# Side-chain replacements in a minibinder against tRNA pseudouridine synthase A

The binder covers a broad surface of bacterial tRNA pseudouridine synthase A, running from a helix and its adjoining loop across several strands to further loops. Aromatic side chains, charged groups and exposed backbone all lie within this footprint. The binder has 68 residues in three helices. All structures and outcomes described here are computed rather than measured.

Target sequence: MKNFKLIIEYDGTDFNGWQIQKSGRTIQGALEAAVFQMTRQNIRVTASGRTDAGVHALGQTAHFRCKTRLTTDDFFSGLNSLLPADIVIHSCQPADESFHARYDAREKTYCYYILNRDLPAAIGRQYAWHIKNRLYVGAMQQAAEALVGTHDFSAFENTGSPRSDSIRTVSAARIMSDEHGPHLTFEITANGFLRYMVRNIVGTLVAVGRCKITPADFATIRDSLDRSQAAATAPPHGLFLVSVTY

Starting binder sequence: MREPEEGQRSFAEIVQLAHRGEISREEALREVEALREFLAADASPKQRKKVERQAFMAEFFVENYGRR

Structure prediction before any mutation:
């Protein structure tokens, strides 16, 4: 029994998320079909974390276990030949038999991209949230400081329960912008994320940037443990899972 | 299609460093090009198209969201 660790890029635009569902294209479905075609075995491919419909990844990690004579080089080349153009295997490496992409993950990093200018983009529109009116980036940066540390993040979970499993540790959270460019990046690194957490955080940071709430209000919303106090969920197409560390 | 060697940055790593301003756009673009050429060396036409797409995405983020 060999264990294979994959690092995967995908454009999520035309996928109904990572997780196999009743209908629609999924990243997991495409991967498992390609592994089946190479091995004639029904093998589960397990990600570090599921990504929602329309969410992208630059560096998702997954693993699968298989009895096979195929090498990591065979899977690297073969999967890249079989998978659709919107999924790319960056790396296929051997892993310890006990390695688990989800349970062994220590931190994940997401980036969310915003194009803040009057005119939309034609090229690249599927990879950033276009926001027409000027955002007050300094206020957003100030608000994002409240994310760092260990907190109950249930205010940013769509189906949140204020249980112990809603506590997460964020090691970094920052808004970055170019001096004269309209491009904003939100980067967040944590030991784990709740369902929709990053997109709800971004939606609420944008409310700060629109001056609908203050940076102090952002911290109060976090502490409320009440999803209804946070803003609308940001669209998925701006969100990228960048990397997972082990 | 080749895998990155140990110590060689991935496209995602190059993009992150550029976002943080830890390397310049110019340096990041050079690294993206070098990685693209390395990965494509033995690539089939389909694999080459995937490598080109990876490089295009990395270049897009470096150019638009790089900080130096």
């Amino acid at each position: 029994m060999k264990n294979f660790k994959l690092i995967i890029e995908y454009d999520g635009t035309d996928f109904n998320g990572w997780q196999i569902q009743k209908s629609g294209r999924t990243i997991q479905g495409a991967l498992e079909a390609a592994v089946f075609q190479m091995t004639r075995q029904n093998i589960r491919v397990t990600a570090s974390g599921r990504t929602d419909a329309g969410v992208h990844a630059l560096g998702q990690t997954a693993h699968f276990r298989c009895k096979t004579r195929l090498t990591t080089d065979d899977f690297f080349s073969g999967l890249n030949s079989l998978l659709p153009a919107d999924i790319v295997i960056h790396s296929c490496q051997p892993a310890d038999e006990s390695f688990h992409a989800r349970y062994d993950a220590r931190e994940k990093t997401y980036c969310y991209y915003i194009l803040n200018r009057d005119l939309p983009a034609a090229i690249g529109r599927q990879y950033a949230w276009h926001i027409k009116n000027r955002l007050y980036v300094g206020a957003m940066q100030q608000a994002a400081e409240a994310l760092v540390g260990t907190h109950d993040f249930s205010a940013f979970e769509n189906t949140g329960s204020p249980r112990s499993d809603s506590i997460r540790t964020v090691s970094a959270a920052r808004i970055m912008s170019d001096e004269h460019g309209p491009h904003l990046t939100f980067e967040i690194t944590a030991n784990g994320f709740l369902r929709y957490m990053v997109r709800n955080i971004v939606g609420t940071l944008v409310a700060v940037g629109r001056c609908k709430i203050t940076p102090a209000d952002f911290a109060t919303i976090r502490d409320s443990l009440d999803r209804s106090q946070a803003a609308a969920t940001a669209p998925p197409h701006g969100l990228f899972l960048v990397s997972v560390t082990y | 299609m080749r895998e990155p060697e140990e110590g060689q940055r991935s496209f995602a790593e190059i993009v992150q460093l550029a976002h943080r301003g830890e390397i310049s756009r110019e340096e990041a673009l050079r690294e993206v090009e070098a990685l693209r050429e390395f990965l494509a060396a033995d690539a089939s036409p389909k694999q080459r198209k995937k490598v080109e797409r990876q490089a295009f995405m990395a270049e897009f983020f470096v150019e638009n969201y790089g900080r130096r």

Each variant is built on the current lead, the best design so far, and compared with it. Replacements are always in the binder, and residues of the enzyme are marked as target residues.

## p.Gln54Ser, p.Met57Leu and p.Arg67Leu

This mutant carries p.Gln54Ser, p.Met57Leu and p.Arg67Leu; its predicted target binding is greatly enhanced. In helix 3, Gln54 lies against target Val88 and hydrogen-bonds to target His90, whereas the shorter serine bonds to target Glu9. Leu57 keeps methionine's contact with target Tyr127. In the C-terminal loop, Leu67 gives up arginine's hydrogen bonds to target Thr185 and the target Met176 backbone, but still rests on Met176.

Smaller, less flexible side chains may cost less to order at the interface, although no replacement can be credited alone. All three are carried forward in the new lead.

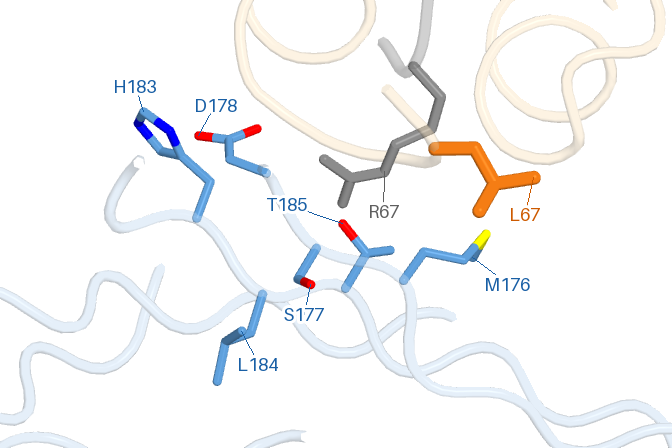
The p.Arg67Leu site near target Met176, Ser177 and Thr185, with the old side chain gray, the new one orange and target residues blue. In every panel, a dashed line is a polar contact in that particular model; the text goes by what most predictions agree on, which may be fewer bonds.

## p.Arg20Lys and p.Lys46Phe

Relative to the current lead, p.Arg20Lys with p.Lys46Phe leaves the predicted association essentially unaltered. Arg20, in helix 1, forms a salt bridge with target Glu187 but sits near the like-charged target Arg174; lysine only grazes both. Phe46, in helix 3, trades hydrogen bonds to the backbone of target Ser81 and Leu83 for packing against target Ser81 and Ala85. Losses and gains may balance, and the lead is retained.

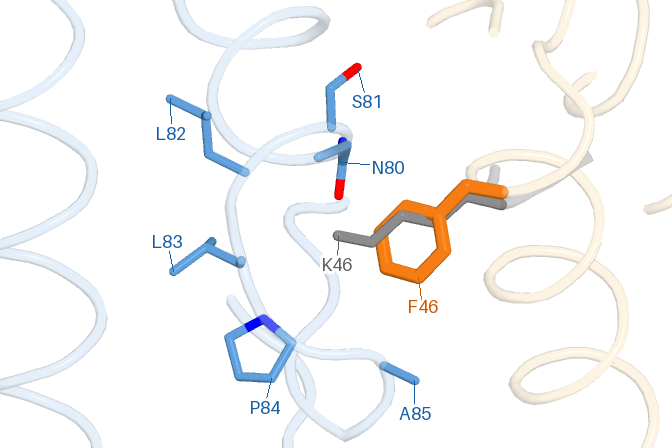
The p.Lys46Phe site beside target Ser81, Leu83 and Ala85.

## p.Tyr65Ile and p.Gly66Thr

With p.Tyr65Ile and p.Gly66Thr introduced, the predicted affinity falls sharply. In the lead, Tyr65 ends helix 3 against target Tyr113, His183 and Leu184, and the Gly66 backbone hydrogen-bonds to target Thr185. The variant cannot be placed reliably, so its contacts are unknown. Isoleucine may fail to fill the ring's space, or threonine may restrict a turn that needs glycine.

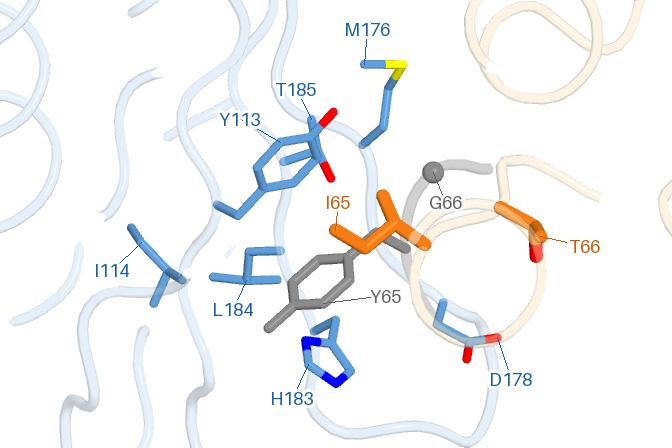
The p.Tyr65Ile and p.Gly66Thr sites near target Tyr113, His183, Leu184 and Thr185.

## p.Arg20Glu and p.Gln47Phe

Modelled engagement of the target by the p.Arg20Glu, p.Gln47Phe variant persists largely unchanged. Glu20 turns the salt bridge with target Glu187 into a like-charge pairing, while escaping the repulsion from target Arg174. In helix 3, Gln47 only skims target Ser77 and Ser81, whereas phenylalanine reaches target Phe76 and Asn80. The salt bridge appears dispensable, unless the new packing compensates. Neither replacement is kept.

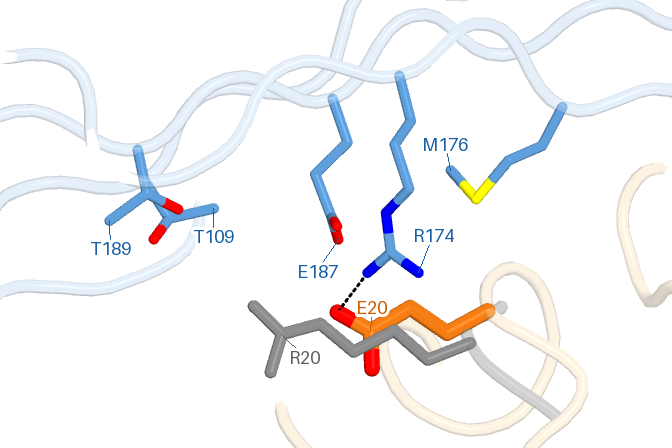
The p.Arg20Glu site near target Arg174 and Glu187.

## p.Glu3Trp, p.Arg53Phe and p.Gly66Glu

The variant combining p.Glu3Trp, p.Arg53Phe and p.Gly66Glu is predicted to bind far less tightly than the current lead. No dependable arrangement of the complex emerges. Phenylalanine cannot reproduce the salt bridge from Arg53, in helix 3, to target Asp11. Tryptophan adds bulk where Glu3 meets target Phe76, and position 66 again loses its glycine. Any of these could be responsible.

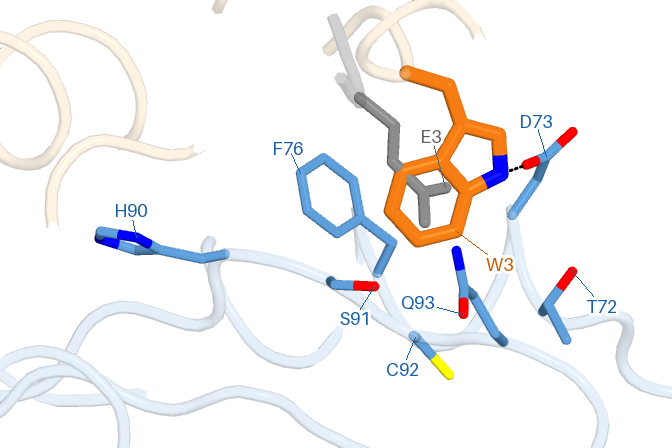
The p.Glu3Trp site near target Asp73, Phe76 and Cys92.

## p.Glu3Met and p.Phe61Leu

If p.Glu3Met and p.Phe61Leu are tested together, they should come out ahead of the current lead. Glu3, in the N-terminal loop, hydrogen-bonds to the target Cys92 backbone but brings its negative charge close to target Asp73. Neutral methionine instead lies along target Asp73, Phe76, Ser91 and Cys92.

In helix 3, Phe61 contacts target Tyr113, Tyr127 and Phe240. The smaller leucine meets target Leu58 and Tyr113, and the binder's Leu57 now reaches target Phe240. Relief of repulsion, a better nonpolar fit, or both could explain the gain. This variant becomes the lead.

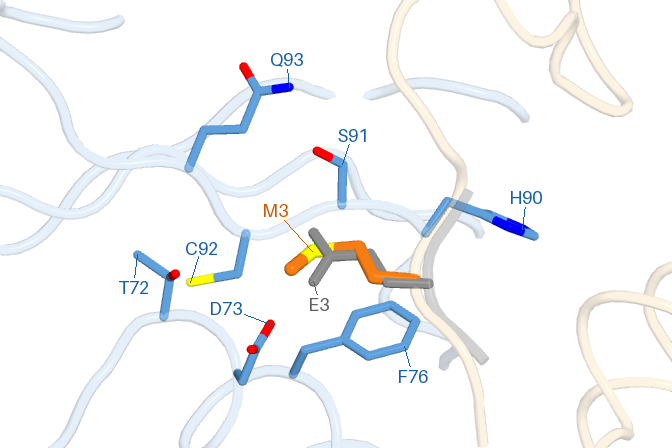
The p.Glu3Met site near target Asp73, Phe76, Ser91 and Cys92.

## p.His19Val and p.Tyr65Phe

This mutant carries p.His19Val and p.Tyr65Phe; predicted target binding is preserved. In helix 1, valine loses histidine's hydrogen bond to target Tyr113 and most of its packing. Phe65 forfeits a hydrogen bond to the target Ile114 backbone but stays against target Tyr113, Ile114, His183 and Leu184. The ring therefore seems to matter more than the hydroxyl, though a new bond from Gln16 to target Glu187 may offset some loss. The lead stands.

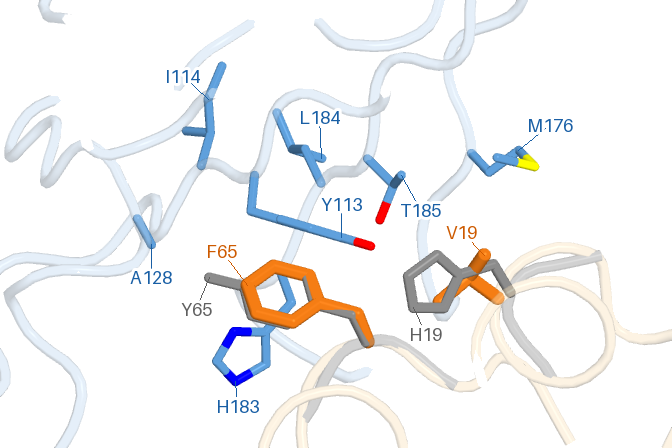
The p.Tyr65Phe and p.His19Val sites around target Tyr113, Ile114, Met176 and His183.

## p.Lys46Arg, p.Phe56Tyr and p.Gly66Pro

Relative to the current lead, p.Lys46Arg, p.Phe56Tyr and p.Gly66Pro together greatly weaken the predicted association. Arg46 keeps the bond to the target Ser81 backbone and adds one to target Leu83, while either ring at position 56, in helix 3, merely brushes target Ile123. Pro66 presses against target Asp178, and the salt bridge from that residue to Arg25, in binder helix 2, disappears. Since the other replacements are conservative, rigid proline is the likeliest cause.

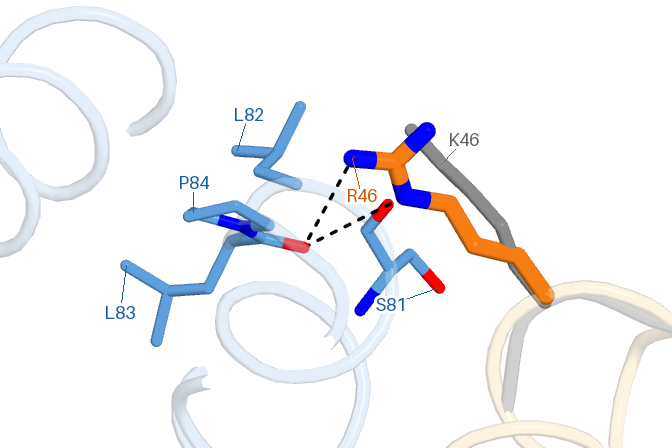
The p.Lys46Arg site beside target Ser81 and Leu83.

## p.Ser54Asp, p.Leu61Pro and p.Arg68Lys

With p.Ser54Asp, p.Leu61Pro and p.Arg68Lys introduced, the expected affinity drops steeply. The binder's position is too uncertain to assign contacts. Proline would probably disrupt helix 3 where Leu61 meets target Leu58 and Tyr113, and aspartate would face the negative target Glu9, formerly serine's partner. The terminal Arg68 has little contact to lose.

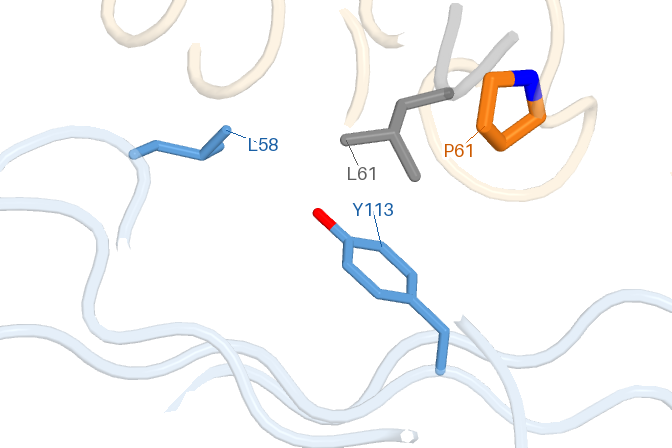
The p.Leu61Pro site near target Leu58 and Tyr113, with the variant laid onto the earlier design's pose.

## p.Asp42Gly and p.Phe60Trp

Predicted engagement by the p.Asp42Gly, p.Phe60Trp variant stays about the same. Loop position 42 has no lasting target contact with either residue. In helix 3, tryptophan covers target Gly124 and Tyr127 as phenylalanine does, suggesting room for a larger ring but no reward for it. The lead is unchanged.

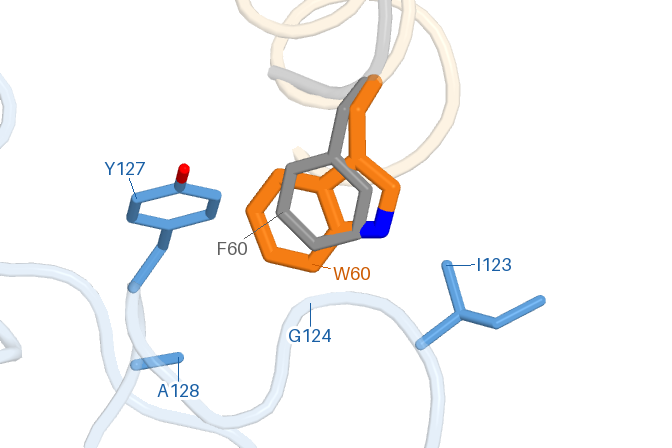
The p.Phe60Trp site beside target Gly124 and Tyr127.

## p.Arg20Phe, p.Lys50Met and p.Asn64Asp

The variant bearing p.Arg20Phe, p.Lys50Met and p.Asn64Asp is predicted to bind much less tightly than the current lead. From helix 3, Lys50 hydrogen-bonds to the backbone of target Asn80, Leu83, Pro84 and Ile87, an arrangement well suited to an ammonium group. Methionine still touches target Asn80 and Val88 but makes none of these bonds.

Further along the helix, Asp64 loses a hydrogen bond to target His183 while keeping its backbone bond. Phe20 rests against target Arg174 and Glu187 without a salt bridge. Because position 20 has tolerated other changes, losing Lys50 is the most plausible explanation, though it is not isolated.

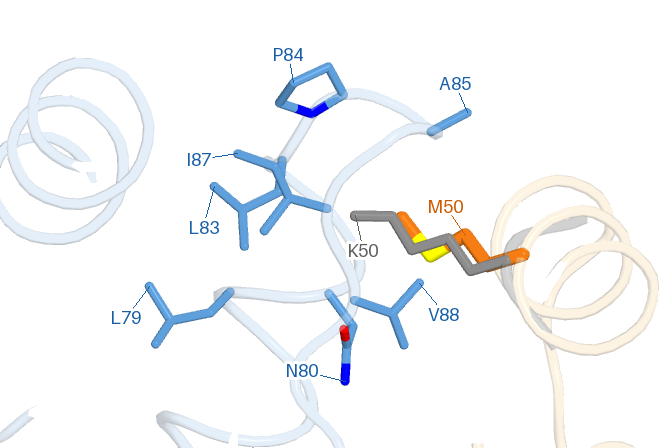
The p.Lys50Met site among target Asn80, Leu83, Pro84 and Ile87.

## p.Arg2Lys and p.Gln16Leu

If p.Arg2Lys and p.Gln16Leu are tested, they should come out level with the current lead. Both basic residues at position 2 make only glancing contact with target Phe76. In helix 1, leucine meets target Val242 as glutamine does, so a more hydrophobic side chain brings no evident benefit. Neither is adopted.

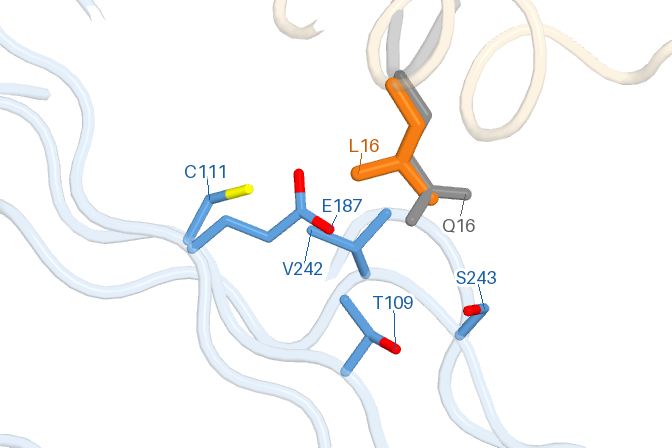
The p.Gln16Leu site near target Thr109 and Val242.

## p.Arg2Lys and p.Glu63Arg

This mutant pairs p.Arg2Lys with p.Glu63Arg; modelled target binding is maintained. Lys2 again stays marginal to target Phe76. Position 63, in helix 3, makes no sustained target contact with either charge, which probably explains why the reversal is tolerated. The lead remains in place.

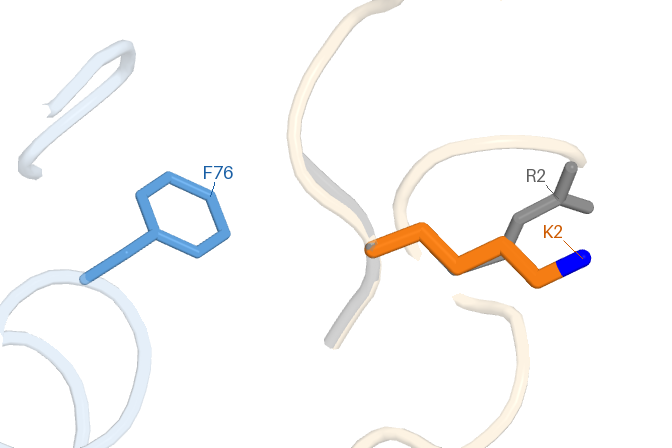
The p.Arg2Lys site near target Phe76.

## p.Met3Gln and p.Leu57Ile

Relative to the current lead, p.Met3Gln with p.Leu57Ile does not appreciably alter the predicted association. Gln3 remains against target Phe76 and Cys92, adding hydrogen bonds to target Asp73, Gln93 and the Cys92 backbone. Ile57 retains target Tyr127 but loses target Leu58 and Phe240. The changes may offset each other, but position 3 evidently need not be hydrophobic. Met3 and Leu57 are retained.

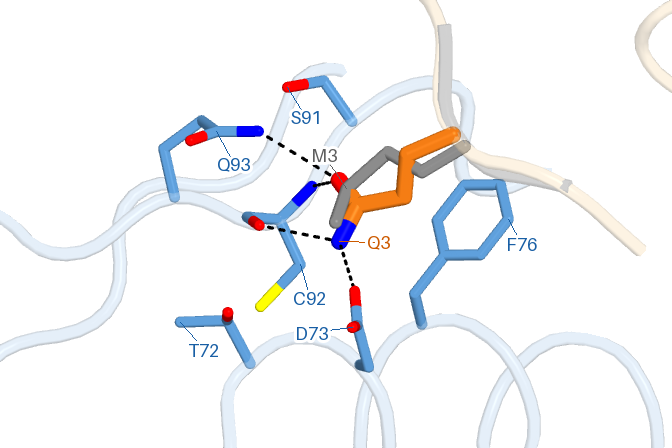
The p.Met3Gln site near target Asp73, Phe76, Cys92 and Gln93.

## p.Gln16Leu, p.Gln47Asn and p.Leu61His

With p.Gln16Leu, p.Gln47Asn and p.Leu61His introduced, the predicted affinity falls. Leu16, tolerated earlier, touches target Thr109 and Val242. The shorter Asn47 loses the hydrogen bonds that Gln47 makes to target Ser77 and Ser81 in this lead. His61 leaves target Leu58 and sets a polar ring against target Tyr113 and Phe240, while Asn64 and Tyr65 lose hydrogen bonds nearby. Polarity in this nonpolar patch is a reasonable suspect, although Asn47 may contribute.

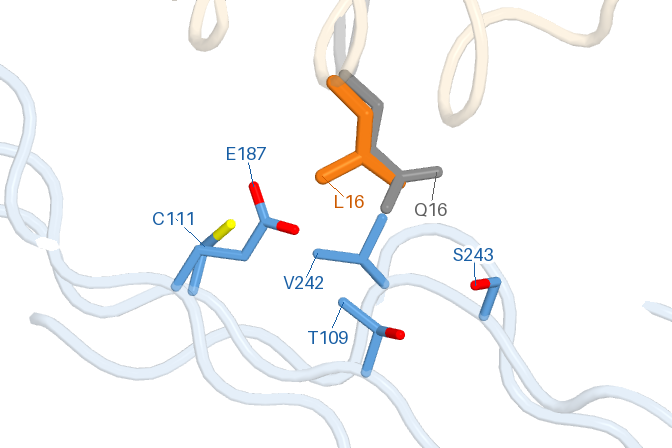
The p.Gln16Leu site beside target Thr109 and Val242.

## p.Ser54Arg, p.Leu61Phe and p.Leu67Arg

Predicted engagement by the p.Ser54Arg, p.Leu61Phe, p.Leu67Arg variant wanes markedly. Arg54 replaces serine's hydrogen bond to target Glu9 with a salt bridge and bonds to target His90. Phe61 recovers its original aromatic partners. Where Leu67 simply touches target Ser177, arginine hydrogen-bonds to target Met176, His183 and Thr185 and pairs with target Asp178.

These richer contacts do not explain the decline, and some others are lost, including that of Leu57 with target Leu58. The result does agree with both earlier gains, which included smaller residues at these positions.

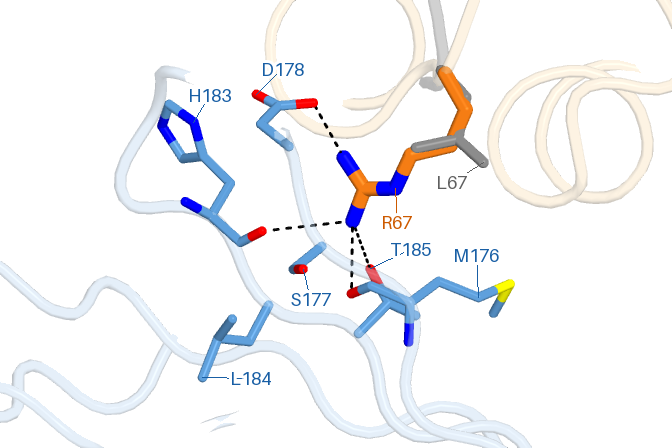
The p.Leu67Arg site near target Met176, Asp178, His183 and Thr185.

## p.Arg2Gln, p.Gln16Arg and p.Arg68Ile

The variant with p.Arg2Gln, p.Gln16Arg and p.Arg68Ile is predicted to bind far less tightly than the current lead. Unlike the peripheral Arg2, Gln2 bonds to target Asp73, Gln93 and the Cys92 backbone, occupying the site used by Met3. Met3 loses target Asp73, and Met1 loses target Phe76 and Asn80, suggesting a shifted N-terminus. Arg16 loosens the contact with target Val242, while position 68 stays marginal. Either the shift or the loosening could underlie the loss.

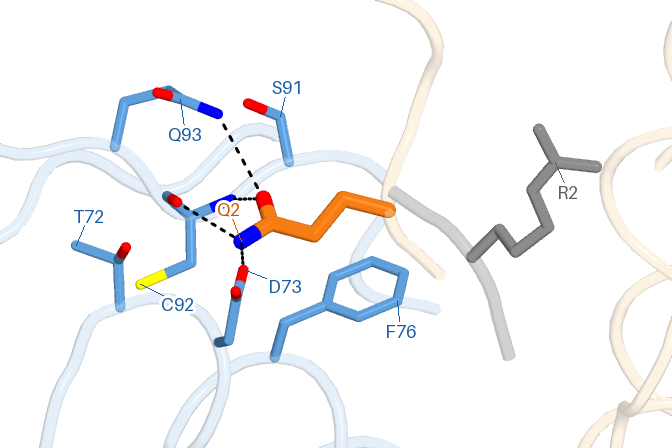
The p.Arg2Gln site near target Asp73, Phe76, Cys92 and Gln93.

## The final design and the target's preferences

The best design overall carries p.Glu3Met, p.Gln54Ser, p.Met57Leu, p.Phe61Leu and p.Arg67Leu. It is predicted to bind far better than the starting design, and its interface is modelled with confidence.

Final binder sequence: MRMPEEGQRSFAEIVQLAHRGEISREEALREVEALREFLAADASPKQRKKVERSAFLAEFLVENYGLR

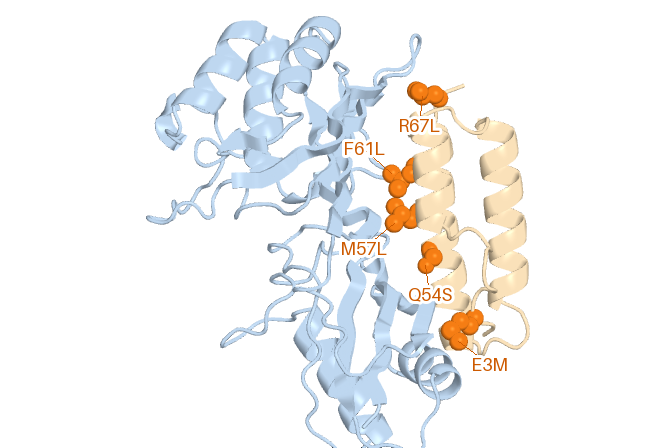
The whole final complex, with the target pale blue, the binder pale orange and the side chains that differ from the start as orange spheres.

Because replacements come in groups, preferences at single positions remain inferences. The predictions favor an interface carried mainly by helix 3. Leu57 and Leu61 supply nonpolar packing among target Leu58, Tyr113, Tyr127 and Phe240, flanked by aromatic rings at binder positions 60 and 65. The favored polar anchors are Lys50 against the backbone from target Asn80 to Ile87, Arg53 against target Asp11, a small Ser54 against target Glu9, and Asn64 against target His183.

Toward the binder's ends, the predictions favor neutral methionine or glutamine at position 3, glycine at 66 and leucine at 67. Positions 19, 20, 42, 46 and 63 appear more permissive. The changes to avoid are those that accompany predicted losses: proline or histidine at 61, charge at 54, arginine at 16 or 67, glutamine at 2, and removal of Lys50, Arg53, Gly66 or the ring at 65.